# Reshaping a nanobody against a DUF86 protein

The target is a bacterial DUF86 domain-containing protein, or possibly one domain of it. The binding site is mostly helical and mixes nonpolar and charged side chains.

Target sequence: MRDYKLYLSDILESAKKILDYTKNITYDEFMLDSKTIDAVVRNLEIIGEAANKIPEKITALYPEIPWRSMIGMRNLLVHEYFGVSIKIIWETIKRDIPDLIKKIENINL

Starting nanobody: QVQLVESGGGLVQPGRSLRLSCAASGYDIGLSSMAWYRQAPGKQRELVASIFPLFSTDYADSVKGRFTISRDNGKNTVYLQMNSLKPEDTAVYYCNVEVEDYWGQGTQVTVSS

Folding the sequences together gives this model.
Amino acid sequence: MRDYKLYLSDILESAKKILDYTKNITYDEFMLDSKTIDAVVRNLEIIGEAANKIPEKITALYPEIPWRSMIGMRNLLVHEYFGVSIKIIWETIKRDIPDLIKKIENINL
Amino acid sequence: QVQLVESGGGLVQPGRSLRLSCAASGYDIGLSSMAWYRQAPGKQRELVASIFPLFSTDYADSVKGRFTISRDNGKNTVYLQMNSLKPEDTAVYYCNVEVEDYWGQGTQVTVSS
Repeated sequence: MRDYKLYLSDILESAKKILDYTKNITYDEFMLDSKTIDAVVRNLEIIGEAANKIPEKITALYPEIPWRSMIGMRNLLVHEYFGVSIKIIWETIKRDIPDLIKKIENINL
Repeated sequence: QVQLVESGGGLVQPGRSLRLSCAASGYDIGLSSMAWYRQAPGKQRELVASIFPLFSTDYADSVKGRFTISRDNGKNTVYLQMNSLKPEDTAVYYCNVEVEDYWGQGTQVTVSS
């Protein structure tokens, strides 16, 4: 089904944007960079929104991809009055996003 | 009120398995970095395993390949599956929310013949 591949491409593109926006910066620099934080948050929301549109029969084929957590991150960023801790966003960028990119690229269709 | 409650500890023979659970209340752990620590008799508390906001994990060298940290979507619970247990794994195991520095009371694991 071609529609779900567009959503996978959206996830991959947004994940790569997050890495591009945060390359060569430190956590201390990130904390003070509200424009970059906003851009990262927007792309985490896109990732979760796209994941939510992929049919369950497709996501069940790729259980190593954290579909529910990606959707959960988007829901928290949209609905939390105080927002998500900047440290949590940073750890997502540095630890989770590179692994997510590798796993999406392995699907290749 | 935030509470972390560990369970699943006990006395087991070497080579056996245990699964520790850490149930949280008053705090949504689904996006937090979570960790398991342990403190053996006469030693300092040490990091055992971490799980990051989406899915990535990291392990102390002494437990790699034997222990697995995971979280259960919707149960607000983090787990530590401990396989191939050794006497050196004997310790009190603590669950921790790293960013907020919340700790459980610990659960005893004793590995003895």

Numbering runs sequentially along each chain rather than following an antibody scheme. All structures and outcomes here are computed predictions, untested by experiment. Replacements are always in the binder, and each variant is compared with its parent, the best design so far.

## 1. S32R/S56E

Binder Ser32 grazes target Ile88, while Ser56 hydrogen-bonds to target Arg95, Asp96 and Asp99. Does S32R/S56E bring stronger binding?

No, predicted binding weakens sharply, with no reliable pose. Glutamate beside two aspartates probably meets repulsion, though Arg32 may contribute.

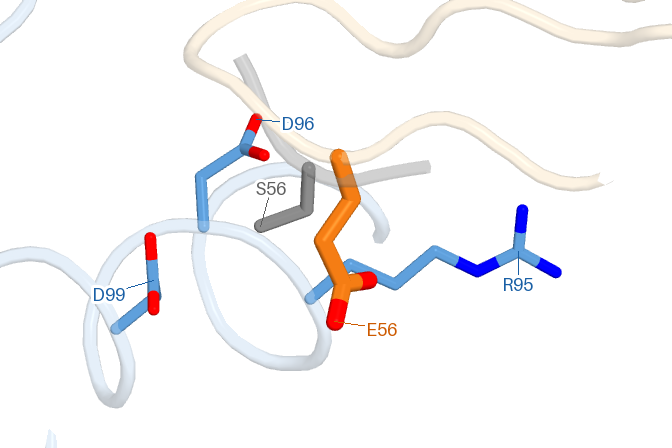
S56E near target Arg95, Asp96 and Asp99, with the old side chain gray, the new one orange and target residues blue. Dashes in these pictures mark polar contacts in a single prediction; some don't hold up in repeat predictions, and the text doesn't count them.

## 2. L31Q

Binder Leu31, in CDR1, rests against target Met73 and Leu76. Is L31Q likely to hurt the interaction?

Yes, it is predicted to hurt badly, leaving the placement uncertain. A polar amide seems a poor partner for this greasy patch.

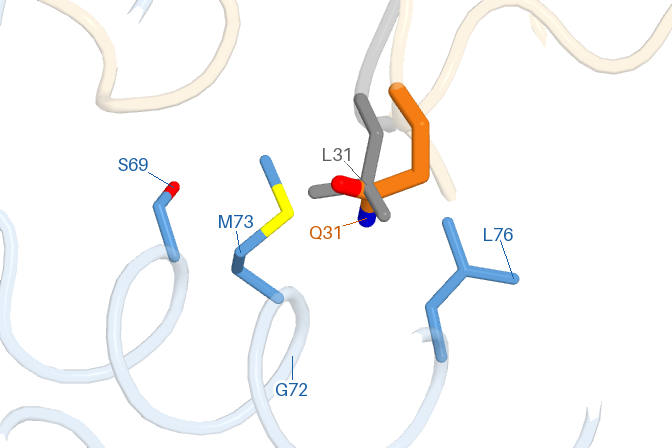
L31Q beside target Met73 and Leu76.

## 3. S33P/L54K

Binder Ser33 hydrogen-bonds to target Glu91, and Leu54 nestles among target Ser69, Met70, Met73, Thr92 and Asp96. Would S33P/L54K strengthen the grip?

No, the modelled grip is far weaker, and no convincing complex forms. Lysine may bury a charge, and proline may distort CDR1.

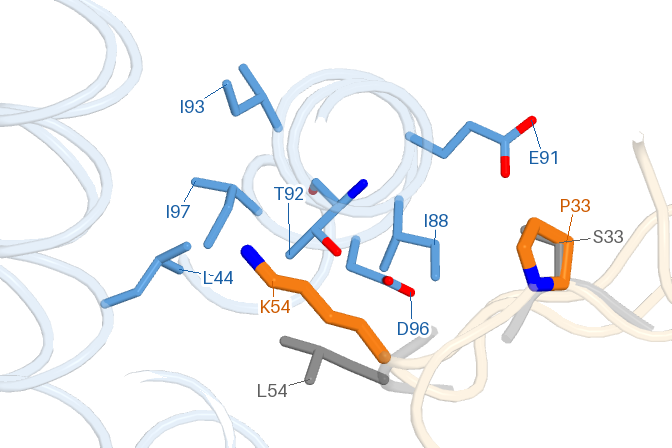
S33P/L54K overlaid on the parent's pose, near target Glu91, Thr92 and Asp96.

## 4. F55I

Binder Phe55, in CDR2, lies against target Pro66, Asp96, Asp99, Leu100 and Lys103. True or false: F55I binds less tightly than the parent.

True, it is predicted to bind far less tightly, without a dependable pose. Isoleucine branches close to the backbone and may strain this loop.

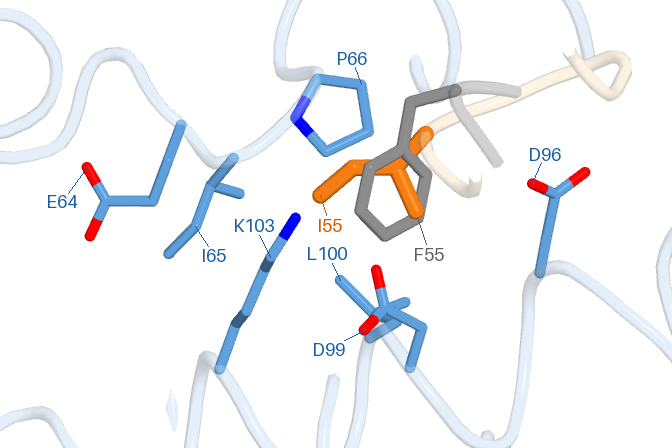
F55I near target Pro66, Asp96 and Leu100.

## 5. L31R

Binder Leu31 covers target Met73 and Leu76. After L31R, does the nanobody bind more or less avidly?

Much less avidly, the prediction suggests, and its position is unresolved. Charge appears as unwelcome here as glutamine's polarity.

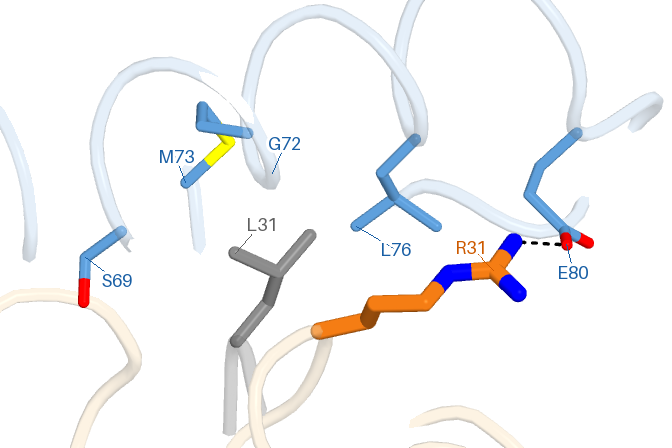
L31R beside target Met73, Leu76 and Glu80.

## 6. L31F/F55G

Binder Leu31 touches target Met73 and Leu76, while Phe55 spans the surface from target Pro66 to Lys103. If built, would L31F/F55G beat the parent?

Most likely, yes: predicted binding improves, and this becomes the parent. Phe31 additionally reaches target Ser69 and Gly72, while Gly55 keeps only the backbone hydrogen bond to target Asp96. Wider nonpolar coverage and a more relaxed turn could each help.

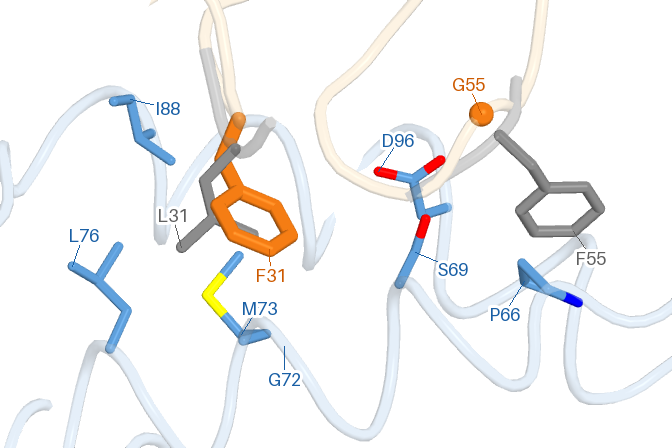
L31F/F55G with target Ser69, Gly72, Met73, Leu76 and Asp96.

## 7. F52V

Binder Phe52 leans on target Arg95. Does F52V produce stronger binding?

No, computed binding falls steeply. Val52 touches target Arg95 and Asp96, but binder Pro53 loses target Thr92. An aromatic face probably suits arginine's flat, charged tip better.

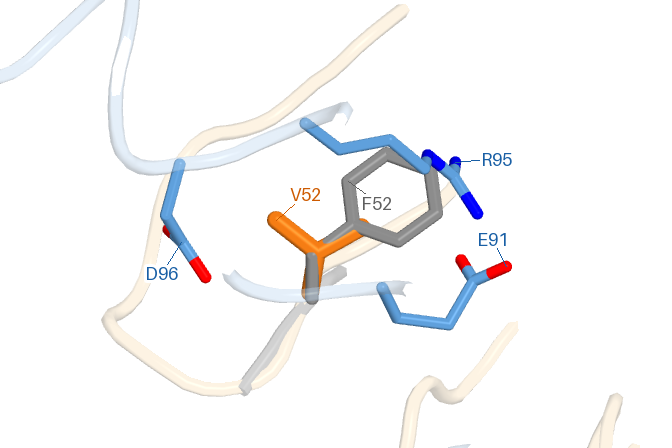
F52V beside target Arg95 and Asp96.

## 8. F52L/G55D

Binder Phe52 meets target Arg95, and Gly55 bonds through its backbone to target Asp96. Should we expect F52L/G55D to do harm?

Yes, the predicted interaction weakens. Leu52 touches target Arg95 and Asp96, while Asp55 trades the backbone bond for target Pro66 and Ser69. Losing either the ring or glycine's flexibility could be responsible.

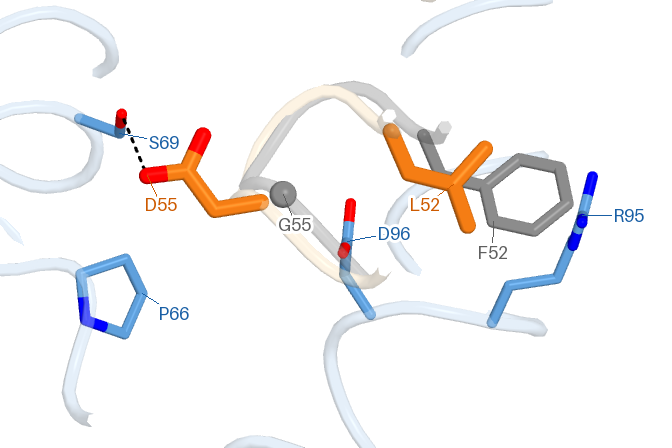
F52L/G55D with target Pro66, Ser69, Arg95 and Asp96.

## 9. L54Y/G55F

Binder Leu54 sits among target Ser69, Met73, Thr92 and Asp96, and Gly55 bonds to that aspartate. Would L54Y/G55F tighten the hold?

No, the modelled hold loosens greatly. Tyr54 adds target Pro66 and Met70, but Phe55 only brushes the surface and loses the bond. Two neighboring rings may crowd the loop.

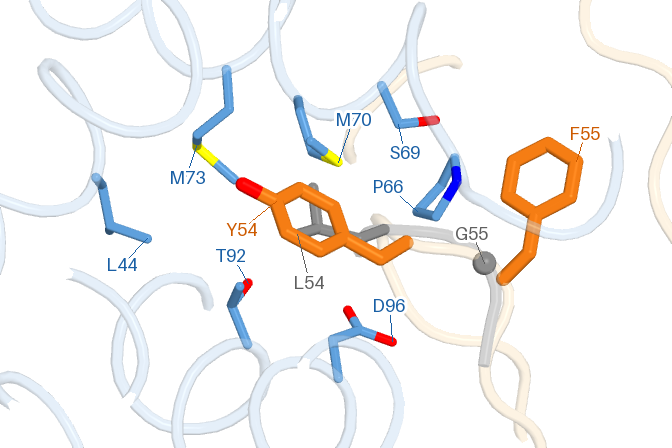
L54Y/G55F near target Pro66, Met70, Met73 and Asp96.

## 10. F31W

Binder Phe31 covers target Ser69, Gly72, Met73 and Leu76. True or false: F31W binds less tightly than the parent.

True, according to the prediction. Trp31 keeps those partners and adds target Ile88, so contacts alone don't explain the decline. The larger ring may fit awkwardly.

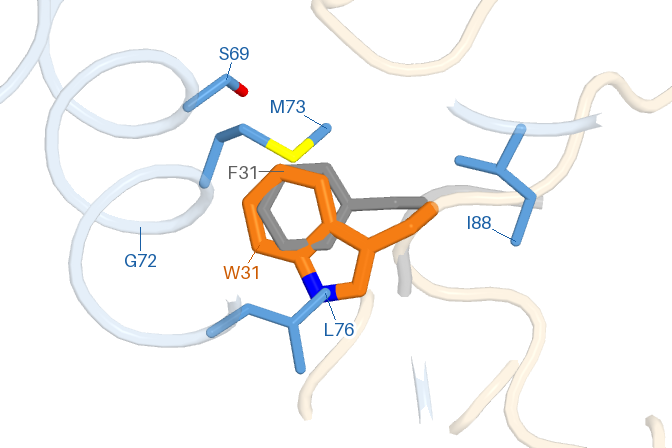
F31W with target Met73, Leu76 and Ile88.

## 11. P53L/S56H

Binder Pro53 rests on target Ile88, Glu91 and Thr92, while Ser56 hydrogen-bonds to target Asp96 and Asp99. With P53L/S56H, is binding more or less avid?

Less avid, in the model. Leu53 shifts to target Met73 and Asp96, and His56 lacks serine's side-chain bonds. Both the proline's fit and the hydroxyl plausibly matter.

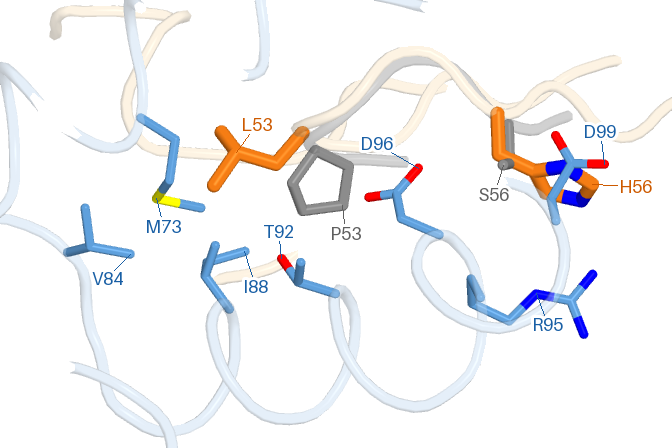
P53L/S56H near target Met73, Ile88, Asp96 and Asp99.

## 12. S33K/S56K

Binder Ser33 now only skims target Glu91, and Ser56 bonds to target Asp96 and Asp99. Assuming S33K/S56K were made, would it outdo the parent?

Probably not; it is predicted to fall far short. Neither lysine forms a salt bridge with these acids. Lys56 loses the hydroxyl's bonds and approaches target Arg95, which likely repels it.

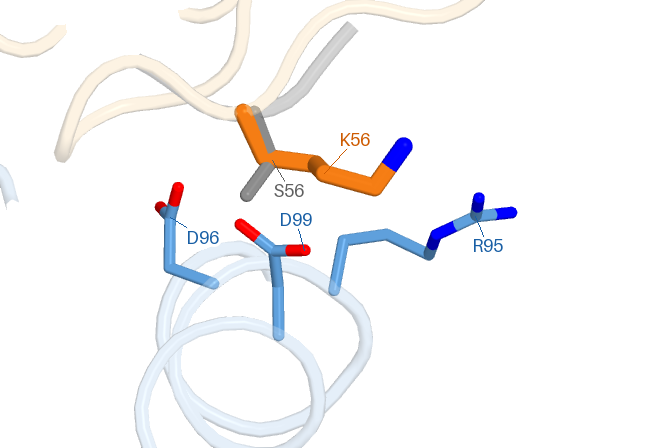
S56K beside target Arg95, Asp96 and Asp99.

## 13. P53S/L54I

Binder Pro53 and Leu54 together cover a surface including target Met73, Ile88 and Thr92. Does P53S/L54I give stronger binding?

No, predicted binding is much weaker, with no trustworthy arrangement. Serine may loosen the loop, or isoleucine's branching may spoil the fit.

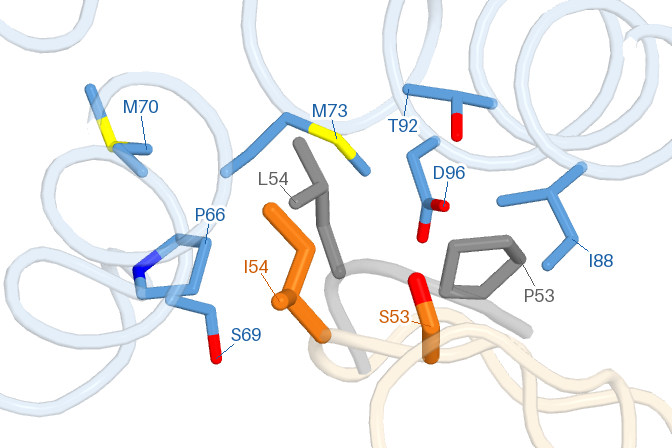
P53S/L54I overlaid on the parent's pose, near target Met73, Ile88 and Thr92.

## 14. G55R/S56H

Binder Gly55 and Ser56 both bond to target Asp96, and Ser56 also to target Asp99. Is G55R/S56H likely to hurt?

Yes, computed binding declines. Arg55 reaches target Pro66 and Ser69, but His56 again lacks the side-chain bonds, and binder Pro53 slips off target Ile88 and Glu91. The added bulk may displace the loop.

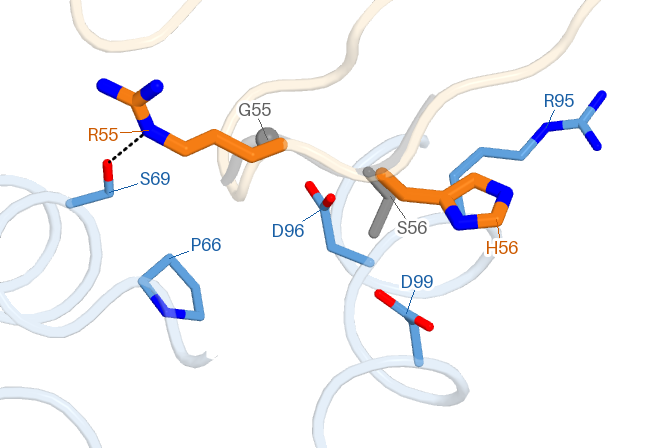
G55R/S56H with target Pro66, Ser69, Asp96 and Asp99.

## 15. S33V/V99E

Binder Ser33 skims target Glu91, and Val99, in CDR3, touches target Lys87. Would S33V/V99E strengthen the grip?

Yes, the predicted grip strengthens, making this the parent. Val33 and binder Phe52 settle against target Glu91, and Glu99 meets target Ile88. Closer packing or extra negative charge near target Lys87 could explain the gain.

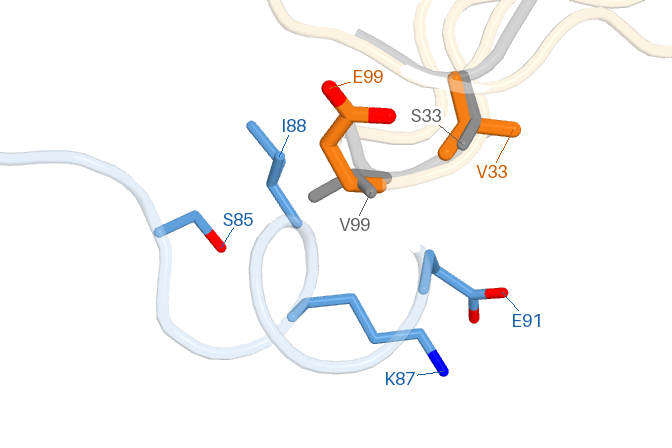
S33V/V99E with target Lys87, Ile88 and Glu91.

## 16. M34V

Binder Met34 has no lasting contact with the target. True or false: M34V binds less tightly than the parent.

False; it is predicted to bind more tightly and is carried forward. Val34 also stays off the target, but binder Phe31 trades target Ile88 for Ser69 and Gly72, and Pro53 regains target Glu91. The effect is presumably indirect, through loop positioning.

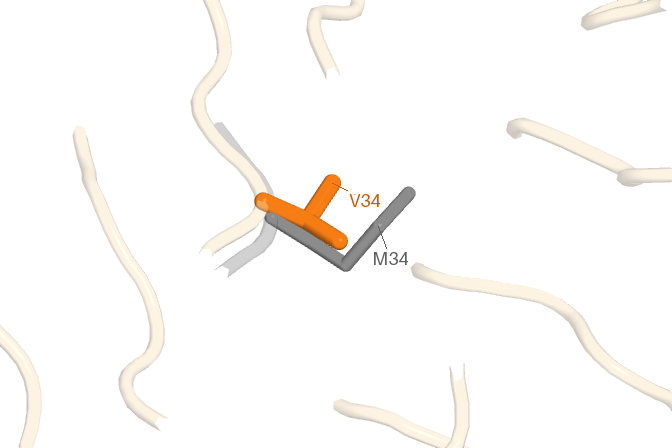
M34V, with no target residue near enough to show.

## 17. L54N/D58Q

Binder Leu54 lies against target Met70, Met73 and Thr92, and Asp58 forms a salt bridge with target Arg95. After L54N/D58Q, is binding more or less avid?

Far less avid, the model indicates, and the pose changes. Asn54 only hydrogen-bonds to target Asp96, while Gln58 moves to target Gly83, Ser85 and Ile88. Losing leucine's nonpolar anchor is a plausible cause.

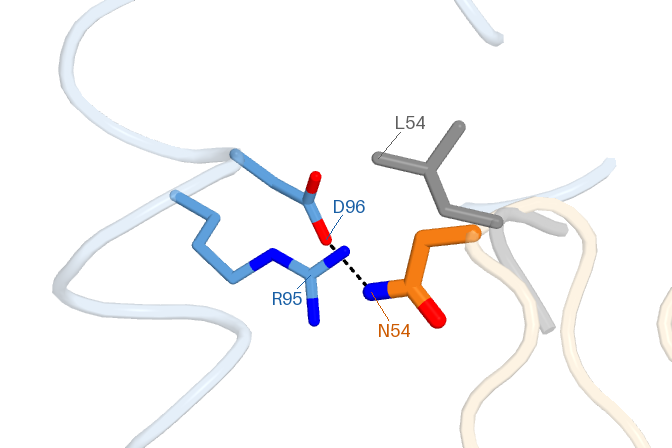
L54N near target Arg95 and Asp96, with the parent overlaid on the new pose.

## 18. D58F

Binder Asp58 pairs with target Arg95. If built, would D58F beat the parent?

Probably not; they are predicted to be about even, so the parent stays. Phe58 merely grazes the arginine, and binder Thr57 loses its backbone bond to it. The salt bridge seems dispensable, perhaps because it is exposed to water.

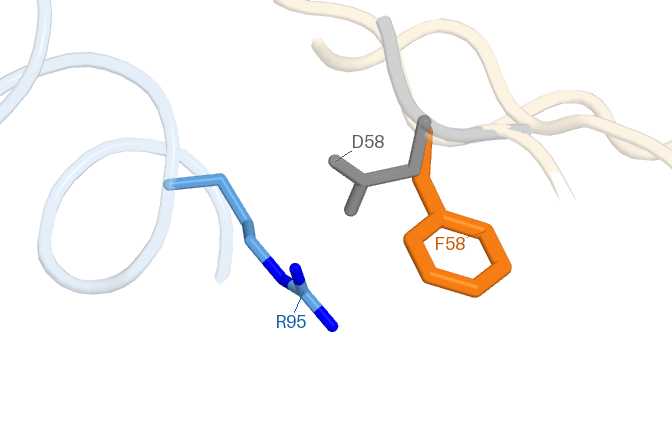
D58F beside target Arg95.

## 19. P53G/S56R

Binder Pro53 contacts target Ile88, Glu91 and Thr92, while Ser56 bonds to target Asp96 and Asp99. Does P53G/S56R bring stronger binding?

No, predicted binding drops sharply. Gly53 has just a backbone bond to target Asp96, and Arg56 bonds to target Arg95's backbone while losing Asp99. Lost packing and the missing hydroxyl may both contribute.

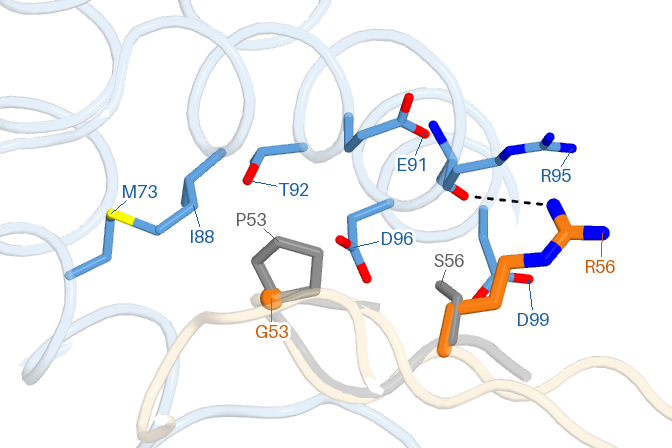
P53G/S56R near target Ile88, Thr92, Arg95 and Asp96.

## What this target wants

The best design, variant 16, carries L31F/S33V/M34V/F55G/V99E and is predicted to bind far better than the starting nanobody.

Final sequence: QVQLVESGGGLVQPGRSLRLSCAASGYDIGFSVVAWYRQAPGKQRELVASIFPLGSTDYADSVKGRFTISRDNGKNTVYLQMNSLKPEDTAVYYCNVEEEDYWGQGTQVTVSS

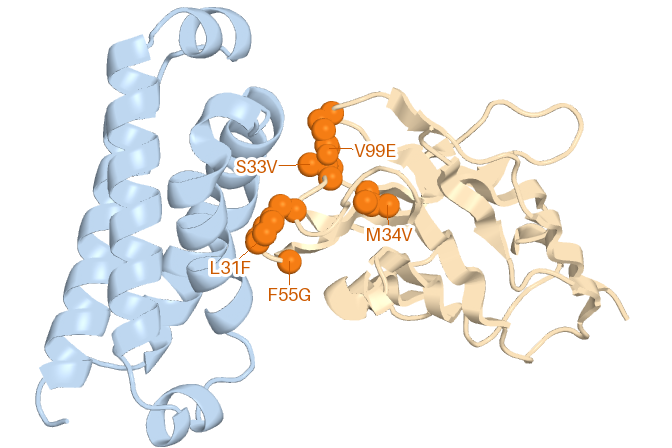
The final complex, with the target pale blue, the binder pale orange and changed side chains as orange spheres.

The predictions favor a nonpolar residue at binder position 31 over target Met73 and Leu76, ideally phenylalanine. CDR2 carries most of the interface: Phe52 against target Arg95, Pro53 over target Ile88 and Thr92, Leu54 beside target Met70 and Met73, and Gly55 and Ser56 bonding to target Asp96. Support for positions 53, 54 and 56, and for glycine at 55, comes only from paired replacements.

The models also favor Val34 behind the interface and Val33 together with Glu99, while position 58 tolerates losing its charge. They disfavor polar, charged or oversized residues at 31, losing the ring at 52, and bulky or charged substitutes for Ser56, even those that appear to complement the target's acids.